Editing a minibinder against TsaE

The starting design is a helical minibinder of 70 residues, and it has no well-defined way of sitting on its target, the tRNA threonylcarbamoyladenosine biosynthesis protein TsaE from a Flavobacteriales bacterium.

Target sequence: MTKKFIVKNINDLDEVSSKILKFNNQYKKFAFFGDMGVGKTTLIKFLLKKLGVNDNVTSPTFSIVNEYLSEKLGSIFHFDFYRIKNEKEAYDIGIDEYLSSDNYCFIEWPNKINSFIDDNFVNVYIDIVDDNKRNIMINYKK

Starting binder: MRRRREREEERERRVIRQAIALVDLAEEAGISQREMDRMVDALMDGNPPVYDDPKYQSILEEAKREVDSE

The two are predicted to dock like this:
């Protein structure tokens, strides 16, 4: 199950974020792949806004996880594993409990925790085309 | 250890770019969603098939060439 989108501006990003949630509405775990500065956190901001989060969303690079509250959905978790040295650090914060929950989880740098990534994930790949344009490819299994 | 991780991350990025190019070429060629999904999954798994149908094989090879020429 693979879908690809092109993002050239803010309106494209708003539309694509809606489509990502609509095409796989049964999925709550999202893994974001891409280089630093490609737009992972920006896309997550739009997704969280669609889910009813009005807070200022920033990457939890140092805290590893941020919790946001949605009136309609409850807790939503945003992870950034950039700084972890090994998967034990993710295990120590209880990643398995977050992933077994019914809560949305948005994960940056998922290659740091490959053993926890499974078929319950929507994989989101962001690649730069030029300064203003990105390719976003989503892949998930049934 | 860090050097090995960096090389693995670079290879992963290259495969992702190849998969994106593959989607574009497959859509342009009128490849079905089901077959495109099979091609992408195989490429992402690191074991792209050798297709008997020259159309599918040429699309896979062109996707690789586009990324390699960047």
């Amino acid at each position: 199950m693979t879908k690809k989108f092109i993002v050239k501006n803010i309106n494209d990003l708003d539309e694509v974020s809606s489509k990502i949630l609509k095409f796989n509405n049964q999925y709550k775990k999202f893994a974001f792949f891409g280089d630093m500065g490609v737009g992972k956190t920006t896309l997550i901001k739009f997704l969280l806004k669609k889910l009813g989060v009005n807070d200022n969303v920033t990457s939890p690079t140092f805290s590893i996880v941020n919790e946001y509250l949605s009136e309609k959905l409850g807790s939503i978790f945003h992870f950034d594993f950039y700084r972890i040295k090994n998967e034990k650090e993710a295990y120590d914060i209880g990643i398995d409990e977050y992933l077994s929950s019914d809560n949305y989880c948005f994960i940056e740098w998922p290659n740091k925790i490959n053993s926890f990534i499974d078929d319950n994930f929507v994989n989101v790949y962001i690649d730069i085309v030029d300064d203003n344009k990105r390719n976003i490819m989503i892949n998930y299994k049934k | 250890m860090r050097r090995r991780r960096e090389r693995e991350e670079e290879r992963e990025r290259r495969v992702i770019r190849q998969a994106i190019a593959l989607v574009d070429l497959a859509e342009e060629a009128g490849i079905s969603q089901r077959e495109m999904d099979r091609m992408v999954d195989a490429l992402m798994d690191g074991n792209p098939p050798v297709y008997d149908d020259p159309k599918y094989q040429s699309i896979l090879e062109e996707a690789k060439r586009e990324v390699d020429s960047e």

All structures here are computer models, and the effects on binding are predicted from them, not measured. Each candidate edits the running best, which at first is the starting design. Residues belong to the binder unless marked as the target's.

1. What does A29L+V40I+I59L do to the starting design? It ranks worse and is dropped. Each edit swaps one hydrophobic side chain for another, in helices 1, 2 and 3 respectively. Neither design can be placed reliably on the target, so contacts cannot explain the difference.

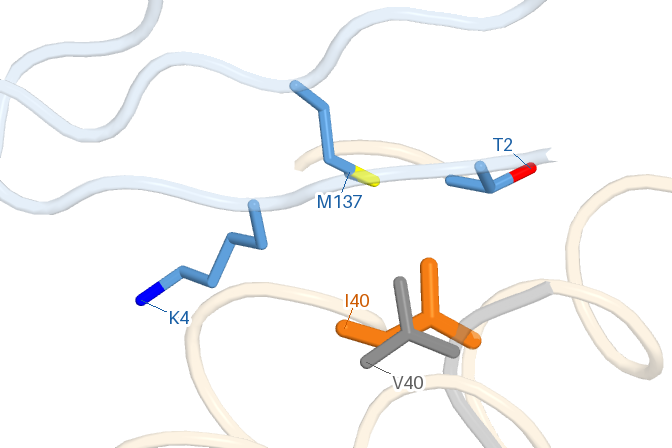
V40I near target T2, K4 and M137, with the old binder overlaid on the new pose, the old side chain gray, the new one orange and target residues blue. The close-ups each come from a single predicted structure, whose polar contacts are dashed; only those that persist from model to model count as bonds in the text.

2. How does A19G+I20L, in helix 1, fare? It ranks far better and becomes the running best. The binder now has a defined position, with L20 lying against target K4, D127 and N135, and G19 grazing target M137. Losing a methyl group may let the helix approach more closely, or leucine's branching may suit this surface better than isoleucine's. The two effects cannot be separated.

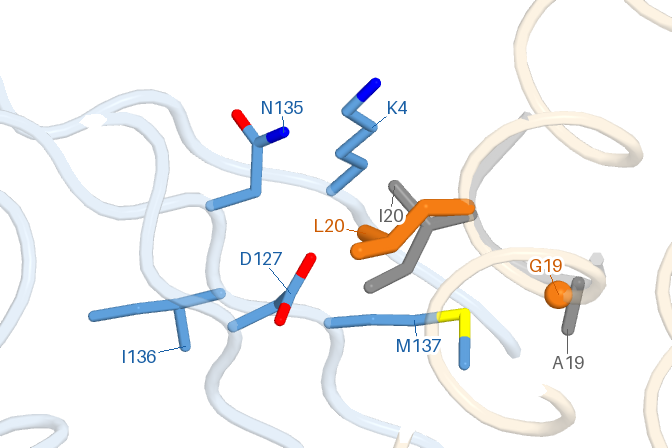
A19G+I20L beside target K4, D127, N135 and M137.

3. What follows from R13A+R17E+L20N in the same helix? Predicted binding is greatly reduced, so the running best stays. Beforehand, R13 and R17 form salt bridges with target D35 and D127 respectively; afterwards, the binder has no dependable placement. The edits remove one positive charge, reverse another beside an acidic partner and make a hydrophobic contact polar. Any of these could contribute.

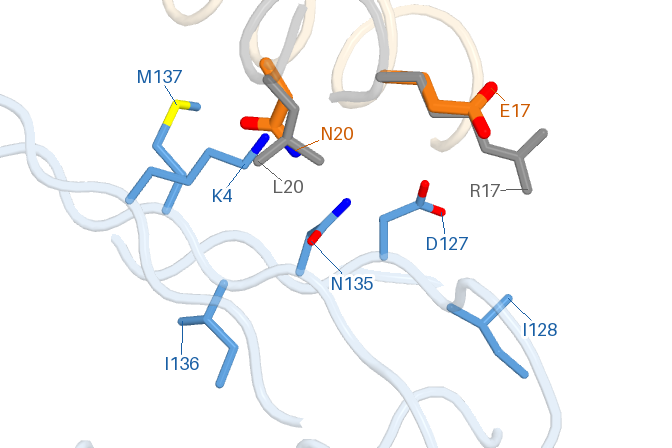
L20N+R17E overlaid on the earlier pose, near target K4, D127 and N135.

4. What is the effect of M44Q in helix 2? It is computed to be strongly unfavorable and is discarded. M44 rests against target Y125 and M137, whereas the glutamine version finds no clear docking position. The two side chains are similar in length, which suggests that a polar amide is a poor match for this aromatic and hydrophobic patch.

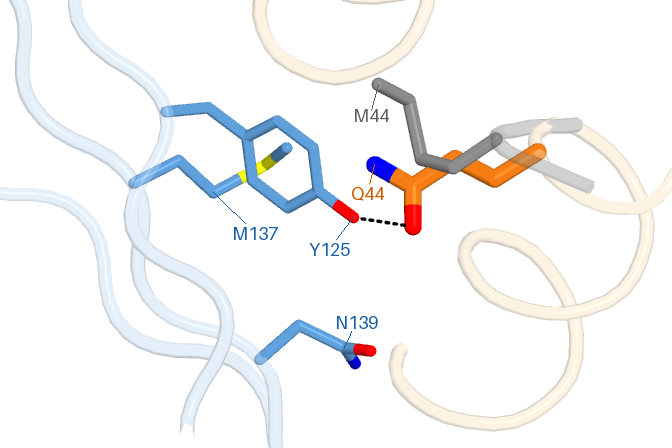
M44Q with target Y125, M137 and N139.

5. How does V40I, also in helix 2, behave alone? Predicted binding is essentially unchanged, and the running best keeps V40. Both side chains touch target T2 and M137, so there seems to be room for the extra carbon. Elsewhere, D41 gains a contact and D45 a salt bridge with target K141, without evident benefit.

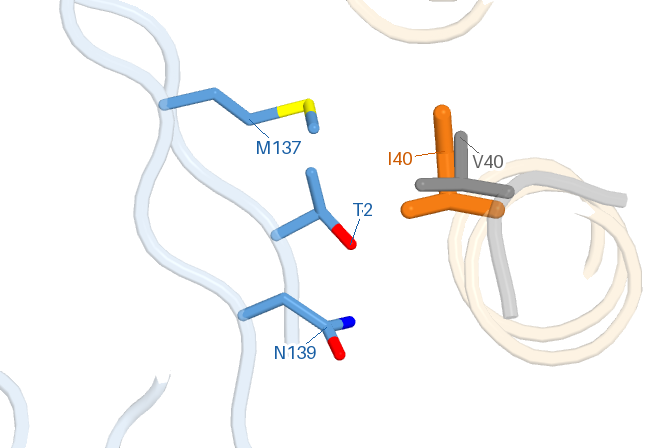
V40I beside target T2, M137 and N139.

6. What about R5G+R34D+V40I? This candidate outperforms the running best in silico and replaces it. The loop edit R5G gives up a hydrogen bond to target Y82 but removes a positive charge near target K112. In helix 2, D34 forms a salt bridge with target K142, where R34 had no lasting partner, and I40 keeps the contacts of valine. Since V40I alone is neutral, one or both charge edits probably account for the gain.

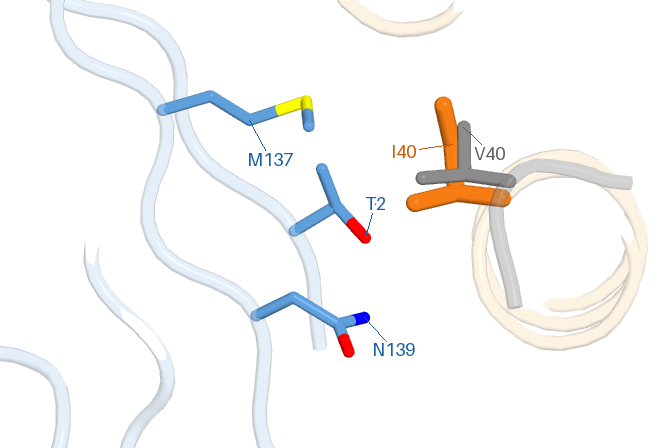
V40I among target T2, M137 and N139.

7. Where does L20D+Q33H+D45Q rank? It ranks far worse and is set aside, its position on the target now uncertain. L20D puts a charge in place of a hydrophobic side chain touching target K4 and N135. In helix 2, Q33H replaces a residue that contacts target M1 and hydrogen-bonds to the backbone of target T2. D45 has no persistent contact to lose, making the other two edits the likelier causes.

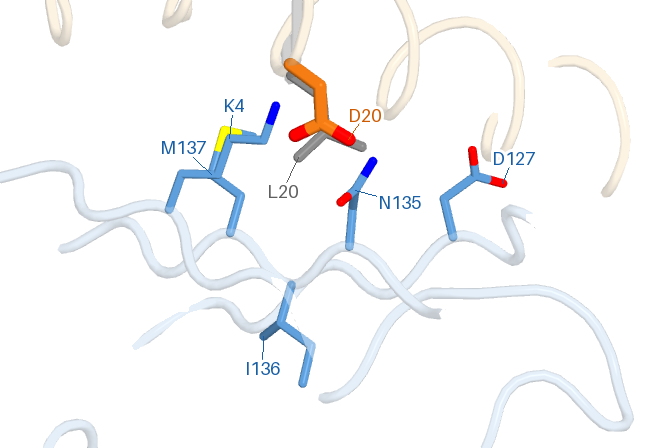
L20D superimposed on the earlier pose, with target K4, D127 and N135.

8. What does M44Q do now that the running best carries R5G+R34D+V40I? It is again predicted to be very harmful, and M44 stays. Replacing the methionine that meets target Y125 and M137 once more leaves no reliable arrangement. The same result in two backgrounds strengthens the case for a nonpolar contact here.

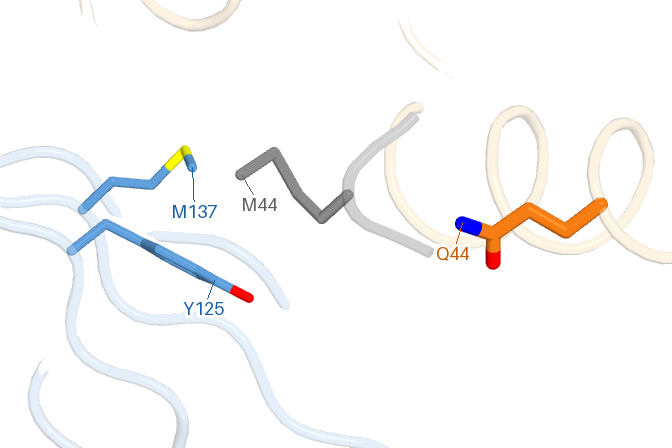
M44Q overlaid on the earlier pose, beside target Y125 and M137.

9. How does E12Y+R17H+Q33V compare? It underperforms badly in silico and is rejected, with no clear docking. In helix 1, E12 hydrogen-bonds to target N111 and R17 pairs with target D127, a role that shorter, mostly neutral histidine would fill poorly. Valine lacks the amide that Q33 offers the backbone of target T2. Any relief of the repulsion between E12 and target D35 seems outweighed.

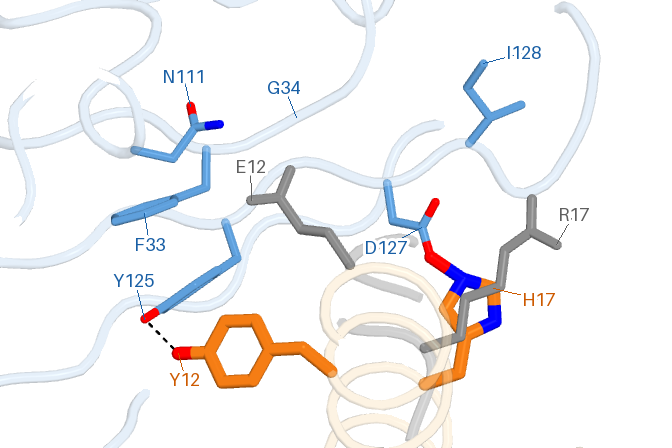
R17H+E12Y near target F33, N111, Y125 and D127.

10. What comes of E12Q+I16L+D37E? The combination is computed to be highly unfavorable and is not kept. In the running best, I16 of helix 1 sits against target F33 and Y125, while D37 of helix 2 hydrogen-bonds to the backbone of target M1 and T2. The candidate has no settled position. Altered branching or a longer acid may upset these fits, though E12Q could also disturb the bond to target N111.

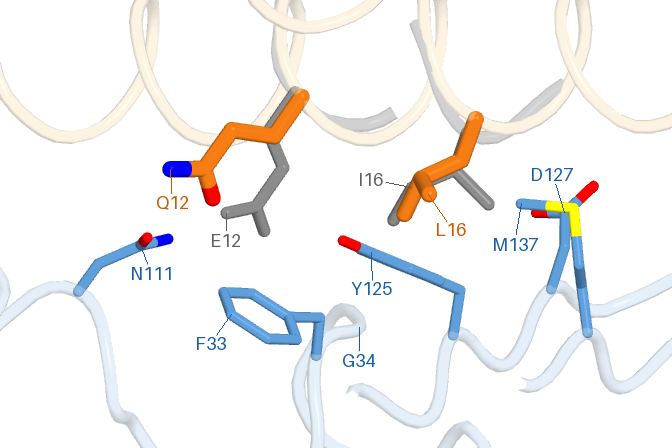
I16L+E12Q placed on the earlier pose, near target F33, N111 and Y125.

11. What happens with L25I in helix 1? Predicted binding is improved, and the edit joins the running best. Neither side chain makes a sustained target contact, but L20 gains a backbone hydrogen bond to target K4. An indirect adjustment of the helix is plausible, although the contacts do not establish it.

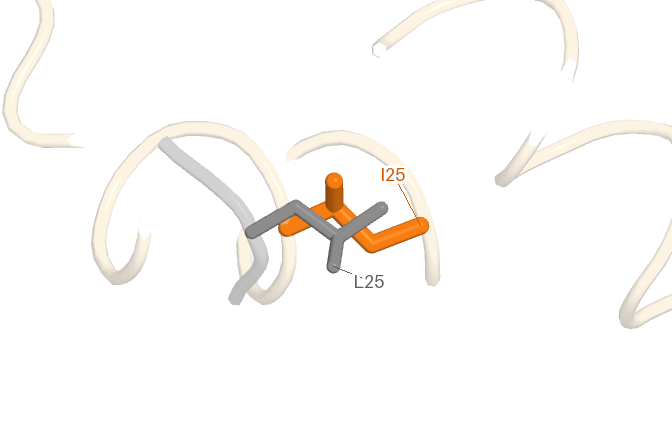
L25I, with no target residue near enough to draw.

12. How does R13K+Q33G+D37Q turn out? It ranks far worse and is dropped, lacking a trustworthy placement. Lysine keeps the charge with which R13 engages target D35, but changes its geometry. The other edits alter both residues holding target M1 and T2: glycine removes a side chain and may loosen helix 2, while glutamine replaces a short acid with a longer amide. Their individual shares are unknown.

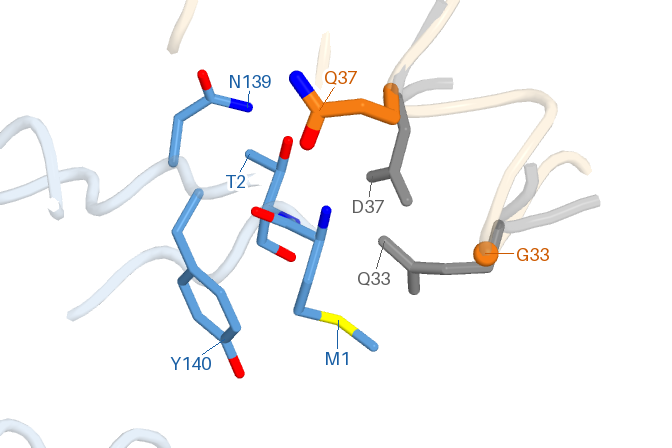
D37Q+Q33G overlaid on the earlier pose, with target M1, T2 and N139.

13. What is the result of D24Y+D37V+M44F? Predicted binding is sharply reduced, and the running best stands. D24 of helix 1 forms a salt bridge with target K4 that tyrosine cannot make, and valine cannot supply the hydrogen bonds of D37. Phenylalanine is nonpolar like M44, but may be too rigid beside target Y125 and M137. With the candidate's position unresolved, no single cause emerges.

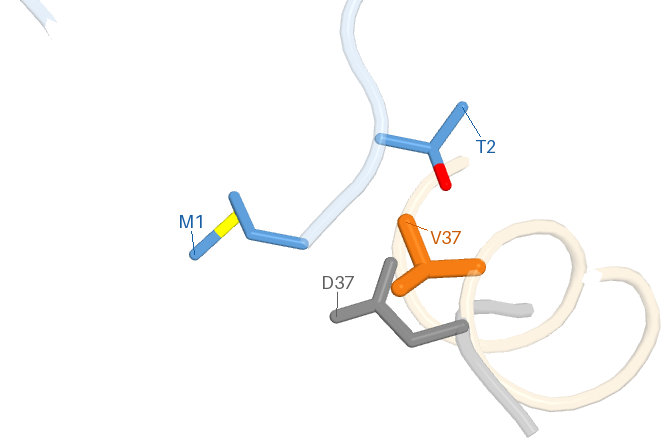
D37V next to target M1 and T2.

14. How does R7T+I31V+D41S fare? It is predicted to be helpful, and all three edits are carried forward. Loop positions 7 and 31 have no regular target contact before or after. In helix 2, D41 hydrogen-bonds to target N139 and pairs with target K141, while S41 only brushes target N139. The contacts do not explain the gain, but they suggest that this salt bridge is dispensable.

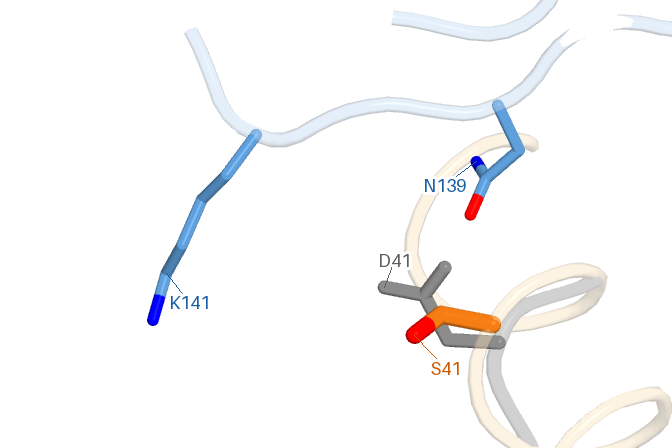
D41S with target N139 and K141.

15. What does I16E+V23A+D34S do? It underperforms by a wide margin in silico and is discarded, with no definite docking. I16E brings a charge to the aromatic rings of target F33 and Y125. V23A shortens a helix 1 side chain touching target K4, and D34S removes the charge paired with target K142. All three are plausible liabilities.

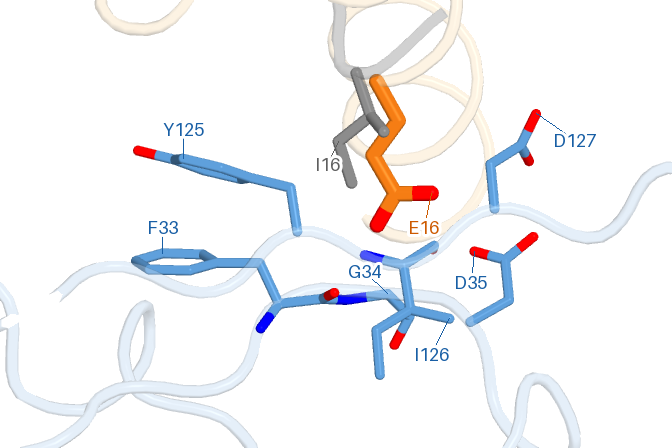
I16E superimposed on the earlier pose, near target F33, D35 and Y125.

16. Where does L20Y rank? Far worse than the running best, which keeps its leucine. L20 fits against target K4 and N135, whereas the tyrosine version cannot be positioned reliably. The large ring and its hydroxyl probably mismatch a spot suited to a medium-sized aliphatic side chain, a reading that also fits the candidates containing L20N and L20D.

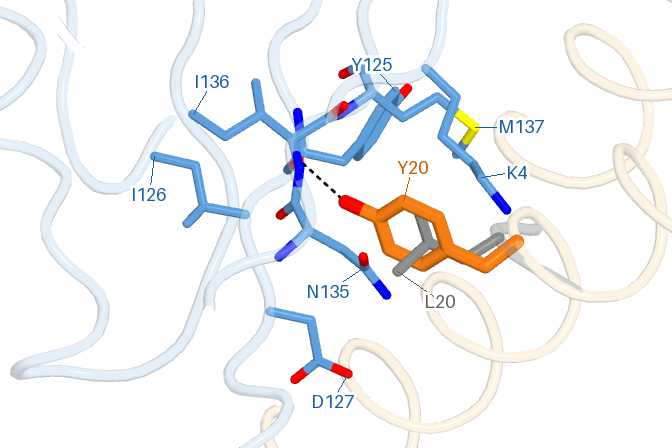
L20Y among target K4, Y125, D127 and N135.

17. What follows from E12D+V23S? The pair is computed to be strongly unfavorable and is left behind, its placement unclear. E12 touches target F33 and hydrogen-bonds to target N111, and aspartate may be too short to do the same. Serine also removes the hydrophobic surface that V23 presents to target K4. Either edit, or both, could be responsible.

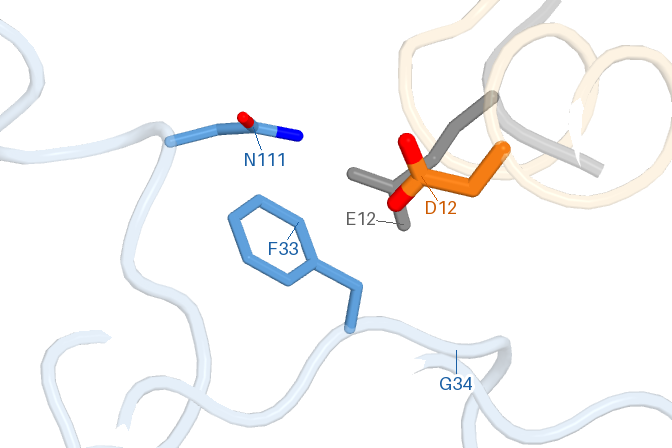
E12D near target F33, G34 and N111.

18. What is the effect of Q33Y? It is predicted to be very harmful, so Q33 remains. Glutamine lies against target M1 and bonds to the backbone of target T2; with tyrosine, no convincing arrangement appears. A flexible amide seems to matter here, consistent with the combinations containing histidine, valine or glycine at this position.

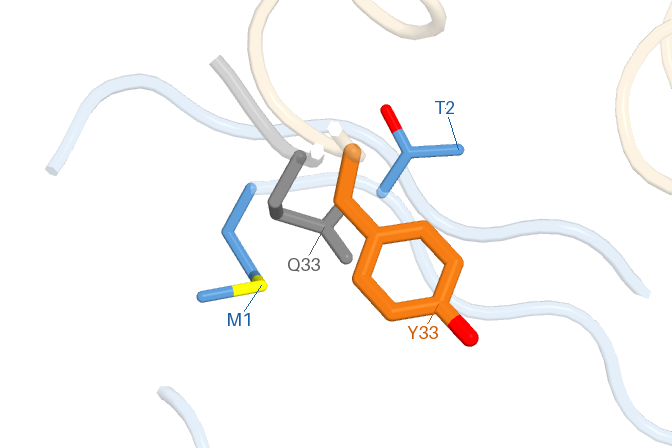
Q33Y overlaid on the earlier pose, beside target M1 and T2.

19. How does I16A+R17Y+S41R compare? It ranks far worse and is not adopted, having no well-defined position. Alanine offers target F33 and Y125 less surface than I16, and tyrosine cannot replace the salt bridge from R17 to target D127. Where S41 skims target N139, arginine adds bulk and a charge that target K141 might repel. These possible costs cannot be told apart.

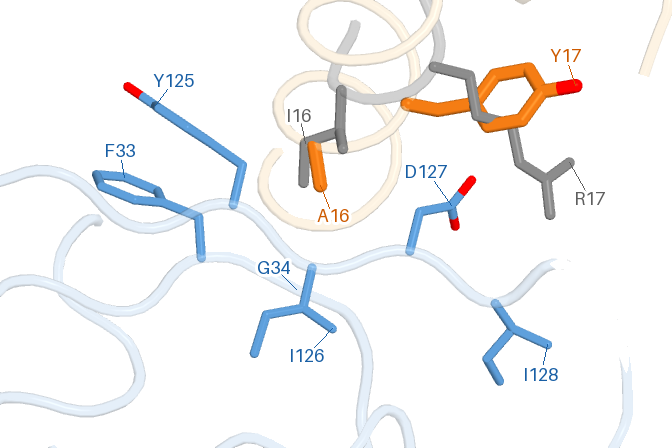
I16A+R17Y with target F33, Y125 and D127.

The best design overall is candidate 14, which carries R5G+R7T+A19G+I20L+L25I+I31V+R34D+V40I+D41S. It ranks far better than the start, and its interface is predicted with confidence.

Final binder: MRRRGETEEERERRVIRQGLALVDIAEEAGVSQDEMDRMISALMDGNPPVYDDPKYQSILEEAKREVDSE

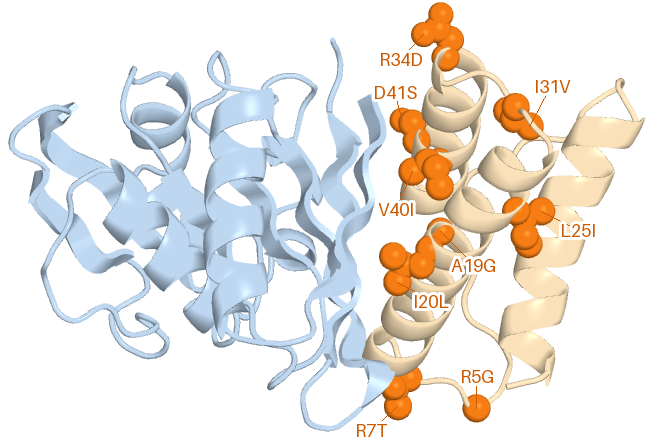
The final complex, with the target pale blue, the binder pale orange and side chains that differ from the start as orange spheres.

The predictions favor a binder that lays two helices across the target's strands and nearby loops. Its hydrophobic contacts come from medium-sized, nonaromatic side chains: I16 on target F33 and Y125, L20 on target K4 and N135, V23 on target K4, and M44 on target Y125 and M137. Position 40 accepts valine or isoleucine against target T2 and M137, and glycine at 19 is favored together with L20.

Around these, the favored design matches charges, pairing R13 with target D35, R17 with target D127, D24 with target K4 and D34 with target K142. E12 hydrogen-bonds to target N111, while the amide of Q33 and the short acid of D37 engage the backbone at the target's N-terminus.

Single edits give the clearest predicted warnings: avoid tyrosine at 20 or 33 and glutamine at 44. Combined edits argue, less specifically, against making the hydrophobic contacts smaller or polar, breaking those charge pairs, or changing the reach of E12 and D37.